Designing a two-helix minibinder against a helical repeat protein

The target is a tetratricopeptide-like helical protein from Chlorella, and the surface considered here poses a mixed chemical problem. Greasy side chains lie on its helices and on nearby loops, and they reward a binder that covers them. Among them sit many positive charges and a few negative ones, and these are costly to bury without a partner. A binder must therefore supply oily surface and well-placed charge from the same small scaffold. All the structures and binding effects described below are computed predictions, not laboratory measurements.

Target sequence: MQAVFASSVRAVAPQRASRRPANSQQRQQARRQLTVRAAGDFVPSEAARVDPEDAKGAIAIGLKFTNAGNWAQGQEYFERALELPGTGLKRWRDKPPALSTGELTAALYNIACCRSRLGDIDNGLVALAGCVEQGYRDFRQLRSDPDLEALRADERFEGLMRRFERQETQEKKGFLGLF

Starting binder sequence, 72 residues: MPSEAELRAMYREVLNASRQRYVNSDGDLPEEEVEIVKSLRRAYEAYQQSGSEEAARQVEHYYRAYLAYLKQ

Structure prediction before any mutation:
Amino acid sequence: MQAVFASSVRAVAPQRASRRPANSQQRQQARRQLTVRAAGDFVPSEAARVDPEDAKGAIAIGLKFTNAGNWAQGQEYFERALELPGTGLKRWRDKPPALSTGELTAALYNIACCRSRLGDIDNGLVALAGCVEQGYRDFRQLRSDPDLEALRADERFEGLMRRFERQETQEKKGFLGLF
Amino acid sequence: MPSEAELRAMYREVLNASRQRYVNSDGDLPEEEVEIVKSLRRAYEAYQQSGSEEAARQVEHYYRAYLAYLKQ
């Protein structure tokens, strides 16, 4: 599934495959700003969603929502992940483990994306800074990810990126050396 | 003695505050602030591994040092 369903409307390929896709596309275009029909409405029923038991479960559910364009629900699950057991640091008295670095960066990155899409720029930038502080280093993706466009438009973004990139070679110093 | 939930809240409050300050500054965080936050992180990780009263006191100590630093 590429795009179109995937990412694109397959204009030429069997566009009249079983139904009249053209009709659906016209409706989708006319109502684009209300909902992303294909993306936002394809998530599993909310009634089937119960509390995830661990951070990876919450992240997986959040990704299903954001892949479908539901940024508000996705954010709720990524925030939830920060409160759930992870697969990282083993804790005393056999308590559930803390989140691993991977789980922390995945949750924070996706929170930044959700907040960007929802227009919460201040808190989106805070989540982004937290993601990089926790070890995320793919700065090319930060500059190109469509879901971070609103954060990139904020006047603070380039200053943050310059500081992130400068500090990468000195990870034991400054904000990125908080480990 | 602060509870586990209180120690976690102290840690998260400092992390969030330092991230907010970093986002809203033109430069890096001052070295003094960075050292306090690093010390708090080390103390909190030690607490998560041991549950010891000493680690818990260190978390609370660096939390209060951070608040005092911010009030300068």

On the target, the greasy part of the site includes L125, V126, L160 and F164 on helices, and L89, W92, F175, L176 and L178 in loops. R91, K95, R156, R163 and R166 bring positive charge, while E83 and E133 bring negative charge. The binder lays two helices, joined by a loop, against this surface. In helix 1, E4 pairs with R91 and K95, R8 and R12 with E83, and R19 with E133, while Y22 and V23 cover greasy residues. The loop hydrogen-bonds to R163 through the backbone of S25 and G27. In helix 2, R41 also pairs with E133, and Q48 and Q49 rest against L89.

The first candidate carries two replacements in helix 2, V34L and R41F. It is predicted to bind far worse than the starting design, which remains the incumbent. V34 has no lasting contact with the target, whereas R41 forms a salt bridge with the target's E133. The prediction no longer settles on a clear placement for the altered binder, so the new contacts cannot be read. Phenylalanine has no charge to offer E133, which may contribute, but the two replacements are not separated.

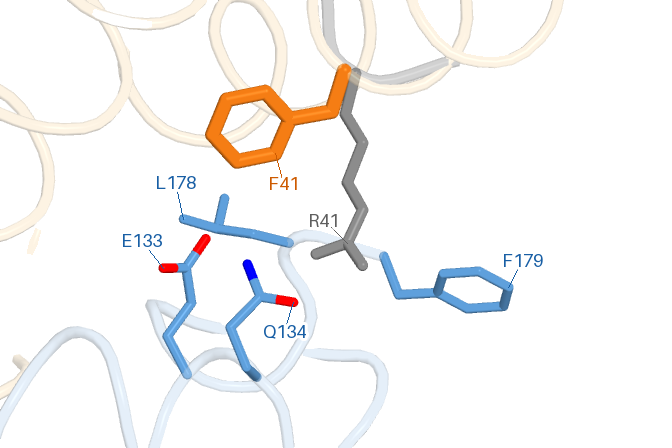
Close-up of R41F laid onto the earlier design's pose, with the old side chain gray, the new one orange and target residues E133, Q134, L178 and F179 blue. In every panel, a dashed line is a polar contact in that particular model; only those that persist from model to model count as bonds in the text.

The next candidate combines Y22Q, near the end of helix 1, with G27W in the loop. Computed binding goes down by a large margin, and the incumbent stands. Y22 lies against L160, R163 and F164 of the target, and the backbones of both Y22 and G27 hydrogen-bond to R163. With the replacements, no trustworthy arrangement emerges. Glutamine lacks the aromatic ring that covers L160 and F164, a plausible part of the loss, though G27W may matter as much.

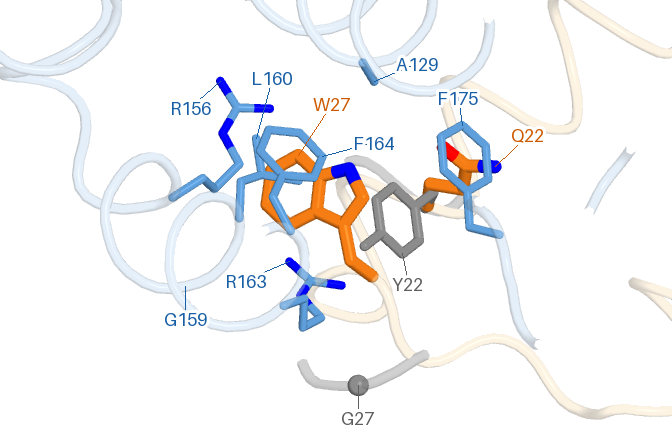
Close-up of Y22Q and G27W laid onto the earlier design's pose, with target residues A129, R156, G159, L160, R163, F164 and F175.

R41K is a single replacement in helix 2. This candidate is expected to be a stronger binder, and it becomes the incumbent. R41 pairs with the target's E133, and K41 does the same, because lysine keeps the positive charge. The contacts therefore show why the change is tolerated, but not why it helps.

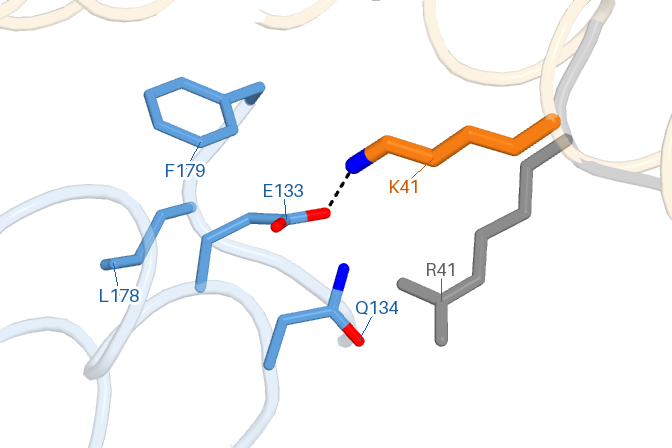
Close-up of R41K, with target residues E133, Q134, L178 and F179.

With K41 in place, a candidate adds G27L in the loop and Y47S in helix 2. It is predicted to bind much worse, so neither replacement is kept. G27 gives a backbone hydrogen bond to R163, and Y47 only brushes W92 of the target. The computed complex loses its definition once both are changed. Leucine puts an uncharged, greasy side chain near the positive R163, which may be a poor match, but the pair cannot be untangled.

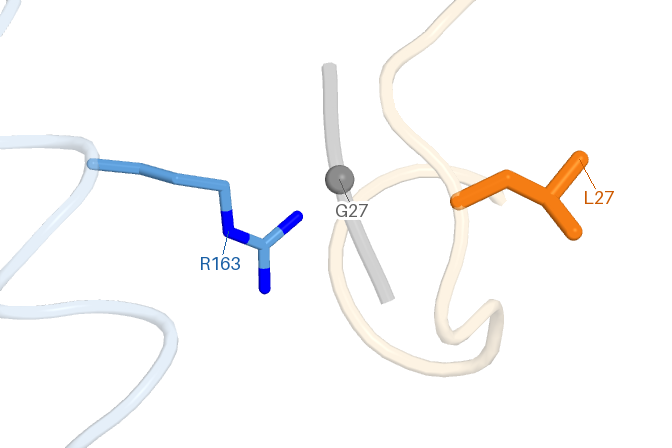
Close-up of G27L laid onto the earlier design's pose, with target residue R163.

Another candidate changes two positions in helix 2, K41E and Q48K. Computed binding falls steeply, and the incumbent is unchanged. K41 pairs with E133, while Q48 rests against L89 and R91 and shares a backbone-to-backbone hydrogen bond with W92. No dependable picture of the new contacts is available. Like charges offer a likely explanation: K41E sets a negative residue near E133, and Q48K a positive one near R91. Either or both could be responsible.

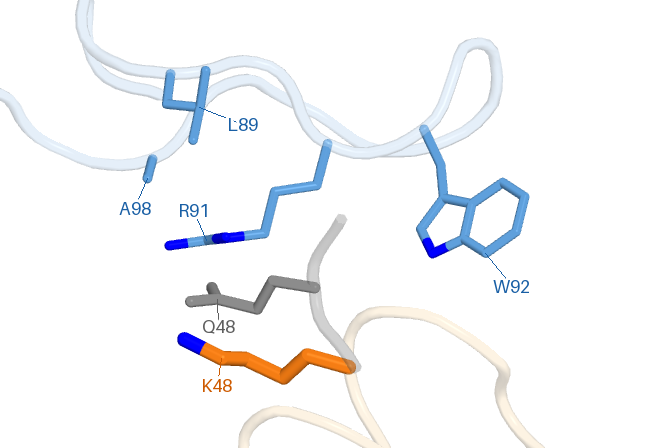
Close-up of Q48K, with target residues L89, R91, W92 and A98.

R19W stands alone, in the middle of helix 1. The candidate is expected to be a far weaker binder, and R19 stays. The arginine lies against G130 and forms a salt bridge with E133, both on the target. For the tryptophan version the model finds no convincing way to dock. Since nothing else is altered, the loss belongs to this replacement, and the sheer size of tryptophan is a possible cause.

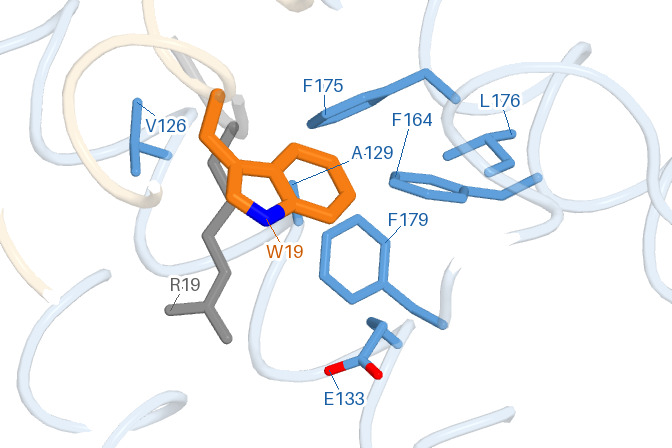
Close-up of R19W, with target residues V126, A129, E133, F164, F175, L176 and F179.

A further candidate pairs G27Y in the loop with Y47I in helix 2. It is predicted to bind far worse than the incumbent, which holds its place. Y27 keeps the backbone hydrogen bond to R163, but I47 loses even the light touch that Y47 has on W92. The whole binder also shifts, and E4 loses its salt bridge with R91, Q20 its contact with V126, and D28 its salt bridge with R166. The bulk of tyrosine in place of glycine may drive the shift, although Y47I is present too.

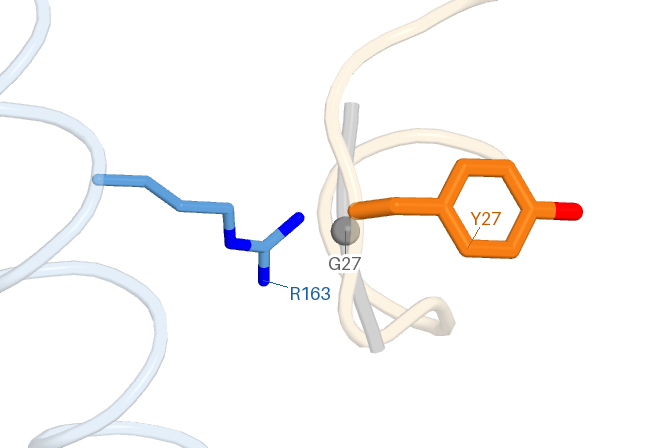
Close-up of G27Y, with target residue R163.

R19A in helix 1 comes together with G27S in the loop. Computed binding again drops sharply, and both replacements are set aside. A19 gives up the salt bridge with E133 and the contact with G130, and touches V126 and F179 instead. S27 keeps the backbone hydrogen bond to R163. The pose moves: Q20 gains a hydrogen bond to N123 and Y22 reaches A129 and L176, while E4 loses R91 and K95 and Q48 loses its backbone bond with W92. Alanine's small side chain may simply cover too little.

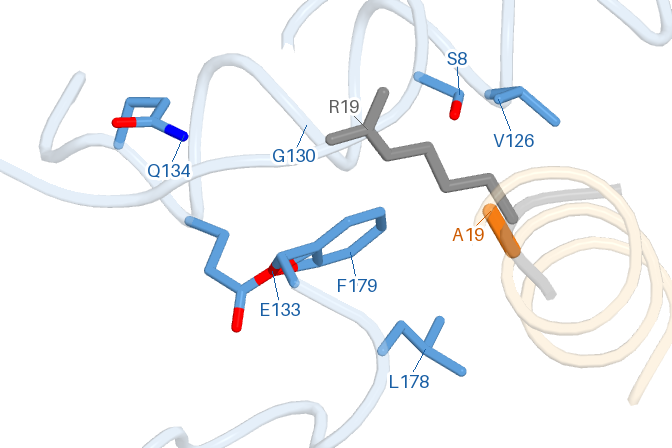
Close-up of R19A, with target residues S8, V126, G130, E133, Q134, L178 and F179.

The next pair is R12W in helix 1 and S25P in the loop. This candidate is expected to be a much weaker binder, and the incumbent survives. R12 forms a salt bridge with the target's E83, but W12 merely grazes L104. P25 keeps the backbone hydrogen bond to R163 and adds contact with R156. Nearby, N24 trades its hydrogen bond to R156 for a backbone one to R163, and G27 loses its own. Uncharged tryptophan cannot replace the pairing with E83, which probably hurts, though S25P may share the blame.

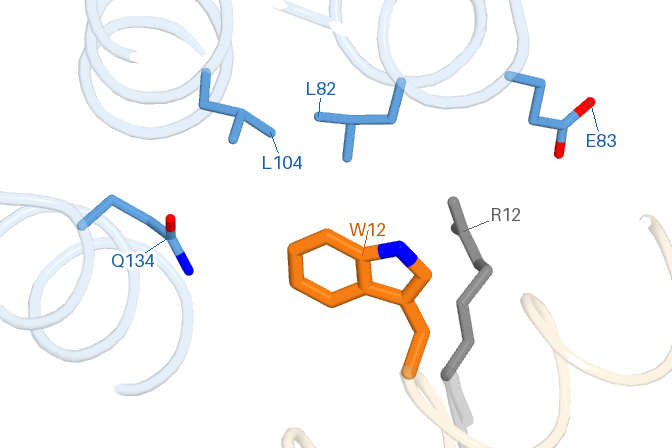
Close-up of R12W, with target residues L82, E83, L104 and Q134.

N16Q in helix 1 and Q48L in helix 2 form the next candidate. It is predicted to bind better, so both replacements join K41 in the incumbent. Q16 touches V126 as lightly as N16 does. L48 keeps the contacts with L89 and R91 and the backbone hydrogen bond with W92. E45 now rests against L89, while E4 loses its contact with K95. A greasy leucine plausibly suits L89 better than a polar glutamine, but N16Q could also contribute.

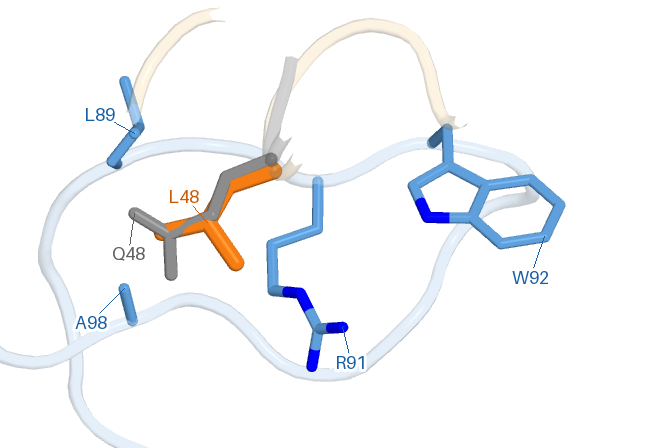
Close-up of Q48L, with target residues L89, R91, W92 and A98.

From this new incumbent, a candidate takes R19N in helix 1 and S50H in helix 2. Computed binding goes down, and neither is adopted. R19 covers V126 and G130 and pairs with E133, whereas N19 makes only faint contact with V126, A129, G130 and E133. H50 skims W92 just as S50 does, and E45 loses L89. Asparagine is short and polar, a likely mismatch for V126 and A129.

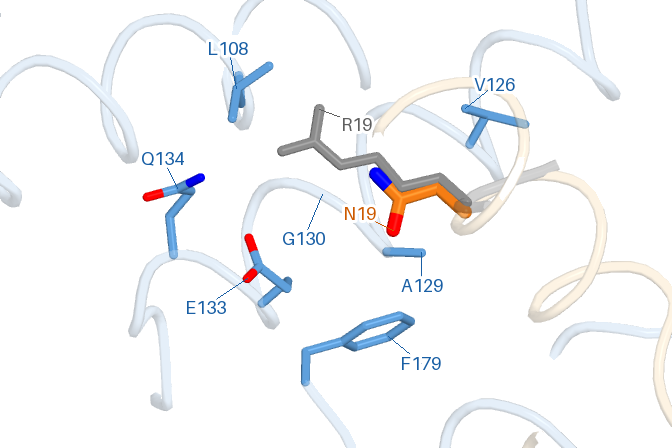
Close-up of R19N, with target residues L108, V126, A129, G130, E133, Q134 and F179.

V23Y in helix 1 and D26E in the loop are tried together. The candidate is predicted to bind far worse and is not carried forward. V23 lies against the target's L125, V126, R156 and L160, and D26 has slight contact with R163. Once both are replaced, the binder's position can no longer be predicted with confidence. Tyrosine is larger than valine and brings a polar hydroxyl, so it may fit poorly here, but D26E is not ruled out.

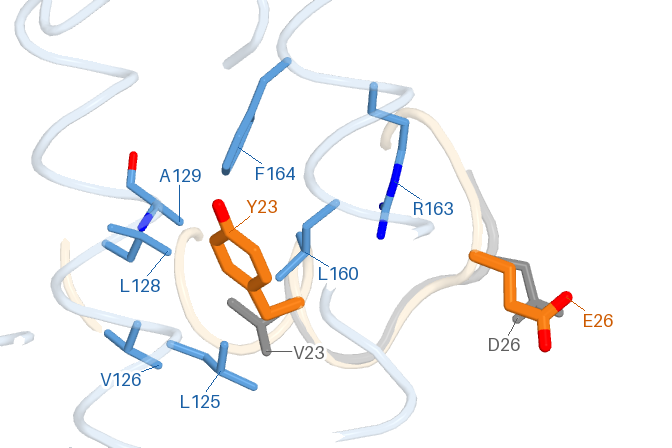
Close-up of V23Y and D26E laid onto the earlier design's pose, with target residues L125, V126, L128, A129, L160, R163 and F164.

Position 19 returns with R19L, now joined by G27D in the loop. Computed binding goes up, and both replacements enter the incumbent. L19 gives up the salt bridge with E133 but covers V126, A129, G130, F175 and L176. D27 keeps the backbone hydrogen bond to R163 and adds a salt bridge with R166. Greasy contact at one position and opposite charge at the other both make chemical sense, yet their shares of the gain are unknown.

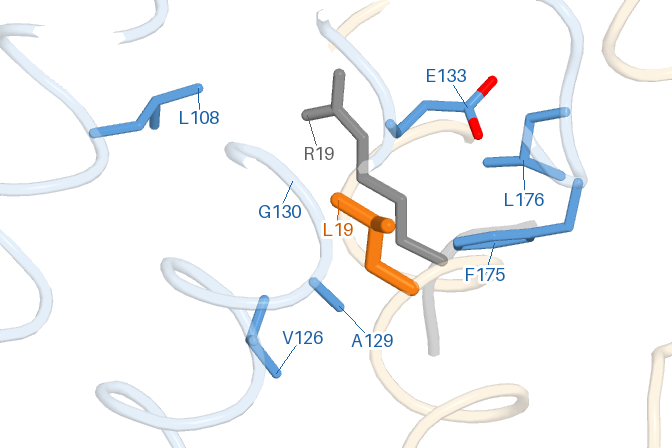
Close-up of R19L, with target residues L108, V126, A129, G130, E133, F175 and L176.

L15I is a lone replacement in helix 1. Computed binding is essentially unchanged, and L15 is retained. The leucine has no lasting contact with the target, and I15 gains only a slight one with L178. The two side chains are equally greasy and alike in size, which fits the flat result.

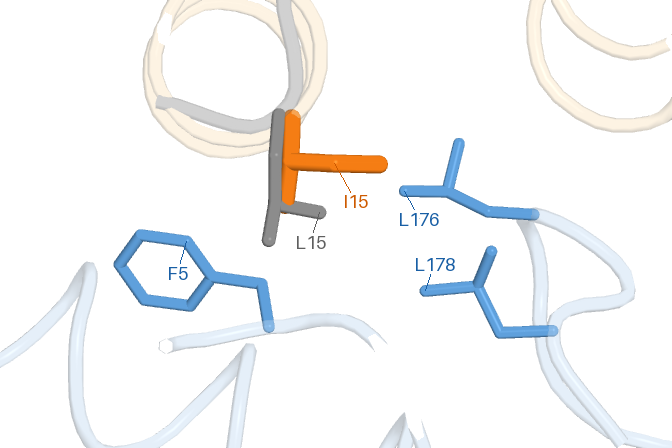
Close-up of L15I, with target residues F5, L176 and L178.

E13D in helix 1 is paired with L48M in helix 2. The candidate is predicted to bind about as well as the incumbent, which is kept. Neither E13 nor D13 holds the target. M48 loses L89 but keeps R91 and the backbone hydrogen bond with W92. E4 regains contact with K95, while Q49 loses its backbone bond with W92. Methionine is also greasy, which may be why little changes.

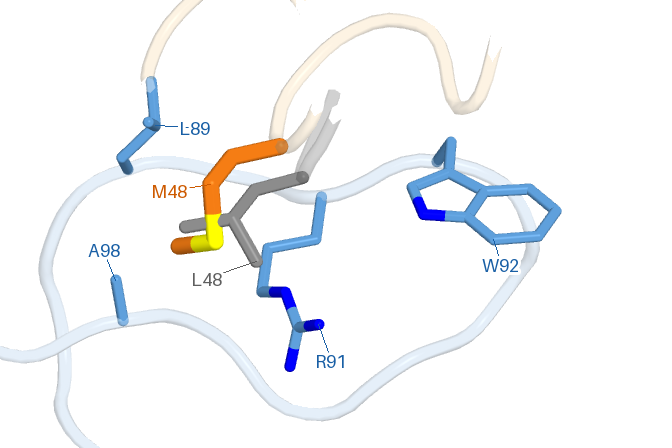
Close-up of L48M, with target residues L89, R91, W92 and A98.

Two aromatic replacements follow, Y22F in helix 1 and L29F in the loop. This candidate is expected to be a weaker binder, so Y22 and L29 remain. F22 keeps every contact of Y22: L160, R163, F164 and F175, plus the backbone hydrogen bond to R163. F29 rests against F175, where L29 only skims L176. However, D27 loses its salt bridge with R166, and that lost charge pairing may explain the decline.

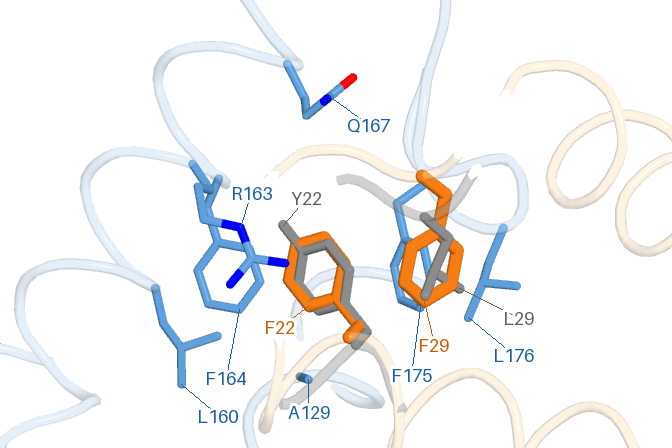
Close-up of Y22F and L29F, with target residues A129, L160, R163, F164, Q167, F175 and L176.

K38F and L48Y, both in helix 2, make up another candidate. Computed binding goes down, and the incumbent is unchanged. K38 lies along L176 and G177, while F38 moves to L178. Y48 keeps R91 but loses L89; it touches A98 and its side chain hydrogen-bonds to that residue's backbone. E4 regains K95. Losing L89 is not a sufficient explanation, since L48M loses it too without a clear cost, so the cause stays open.

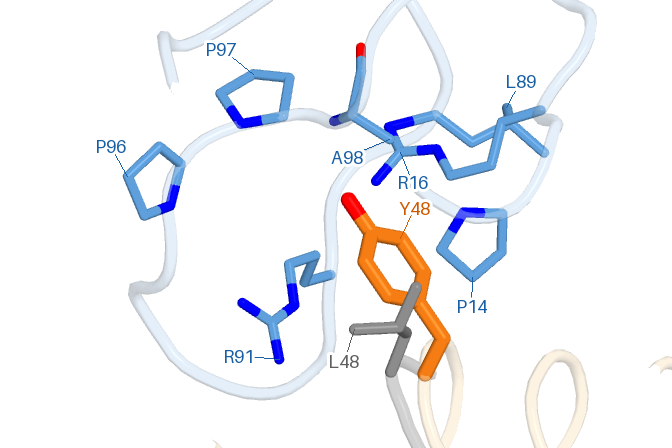
Close-up of L48Y, with target residues P14, R16, L89, R91, P96, P97 and A98.

The best design overall is therefore the incumbent that carries N16Q, R19L, G27D, R41K and Q48L. It is predicted to bind far better than the starting design.

Final binder sequence: MPSEAELRAMYREVLQASLQRYVNSDDDLPEEEVEIVKSLKRAYEAYLQSGSEEAARQVEHYYRAYLAYLKQ

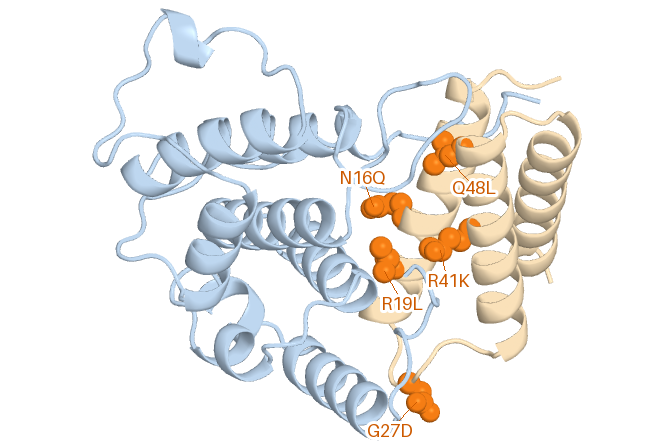
The whole final complex, with the target pale blue, the binder pale orange and the side chains that differ from the start shown as orange spheres.

What does this target want from a binder? At the centre, the predictions favor greasy side chains in helix 1. V23 covers L125, V126 and L160, and Y22 covers L160, F164 and F175. Replacing either came with a loss, though always alongside a second change. Position 19 favors a mid-sized greasy residue: leucine is in the best design, tryptophan alone is strongly disfavored, and alanine and asparagine did poorly in pairs.

Around that core, the predictions favor charges opposite to the target's. E4 answers R91 and K95, R12 answers E83, and D27 and D28 answer R166. At position 27, aspartate is the only replacement of glycine found in an improved design; tryptophan, leucine, tyrosine and serine all appeared in much weaker ones, each with a partner change. The loop backbone should stay free to hydrogen-bond to R163.

In helix 2, lysine is favored at position 41, where it rests against L178 in the final model, while phenylalanine and glutamate came with large losses. Position 48 favors leucine beside L89, tolerates methionine, and did poorly with lysine or tyrosine. The predictions advise against placing like charges together, oversized side chains at position 19, and small or polar ones where the target is greasy. Where replacements arrived in pairs, these lessons remain suggestions until each is tested alone.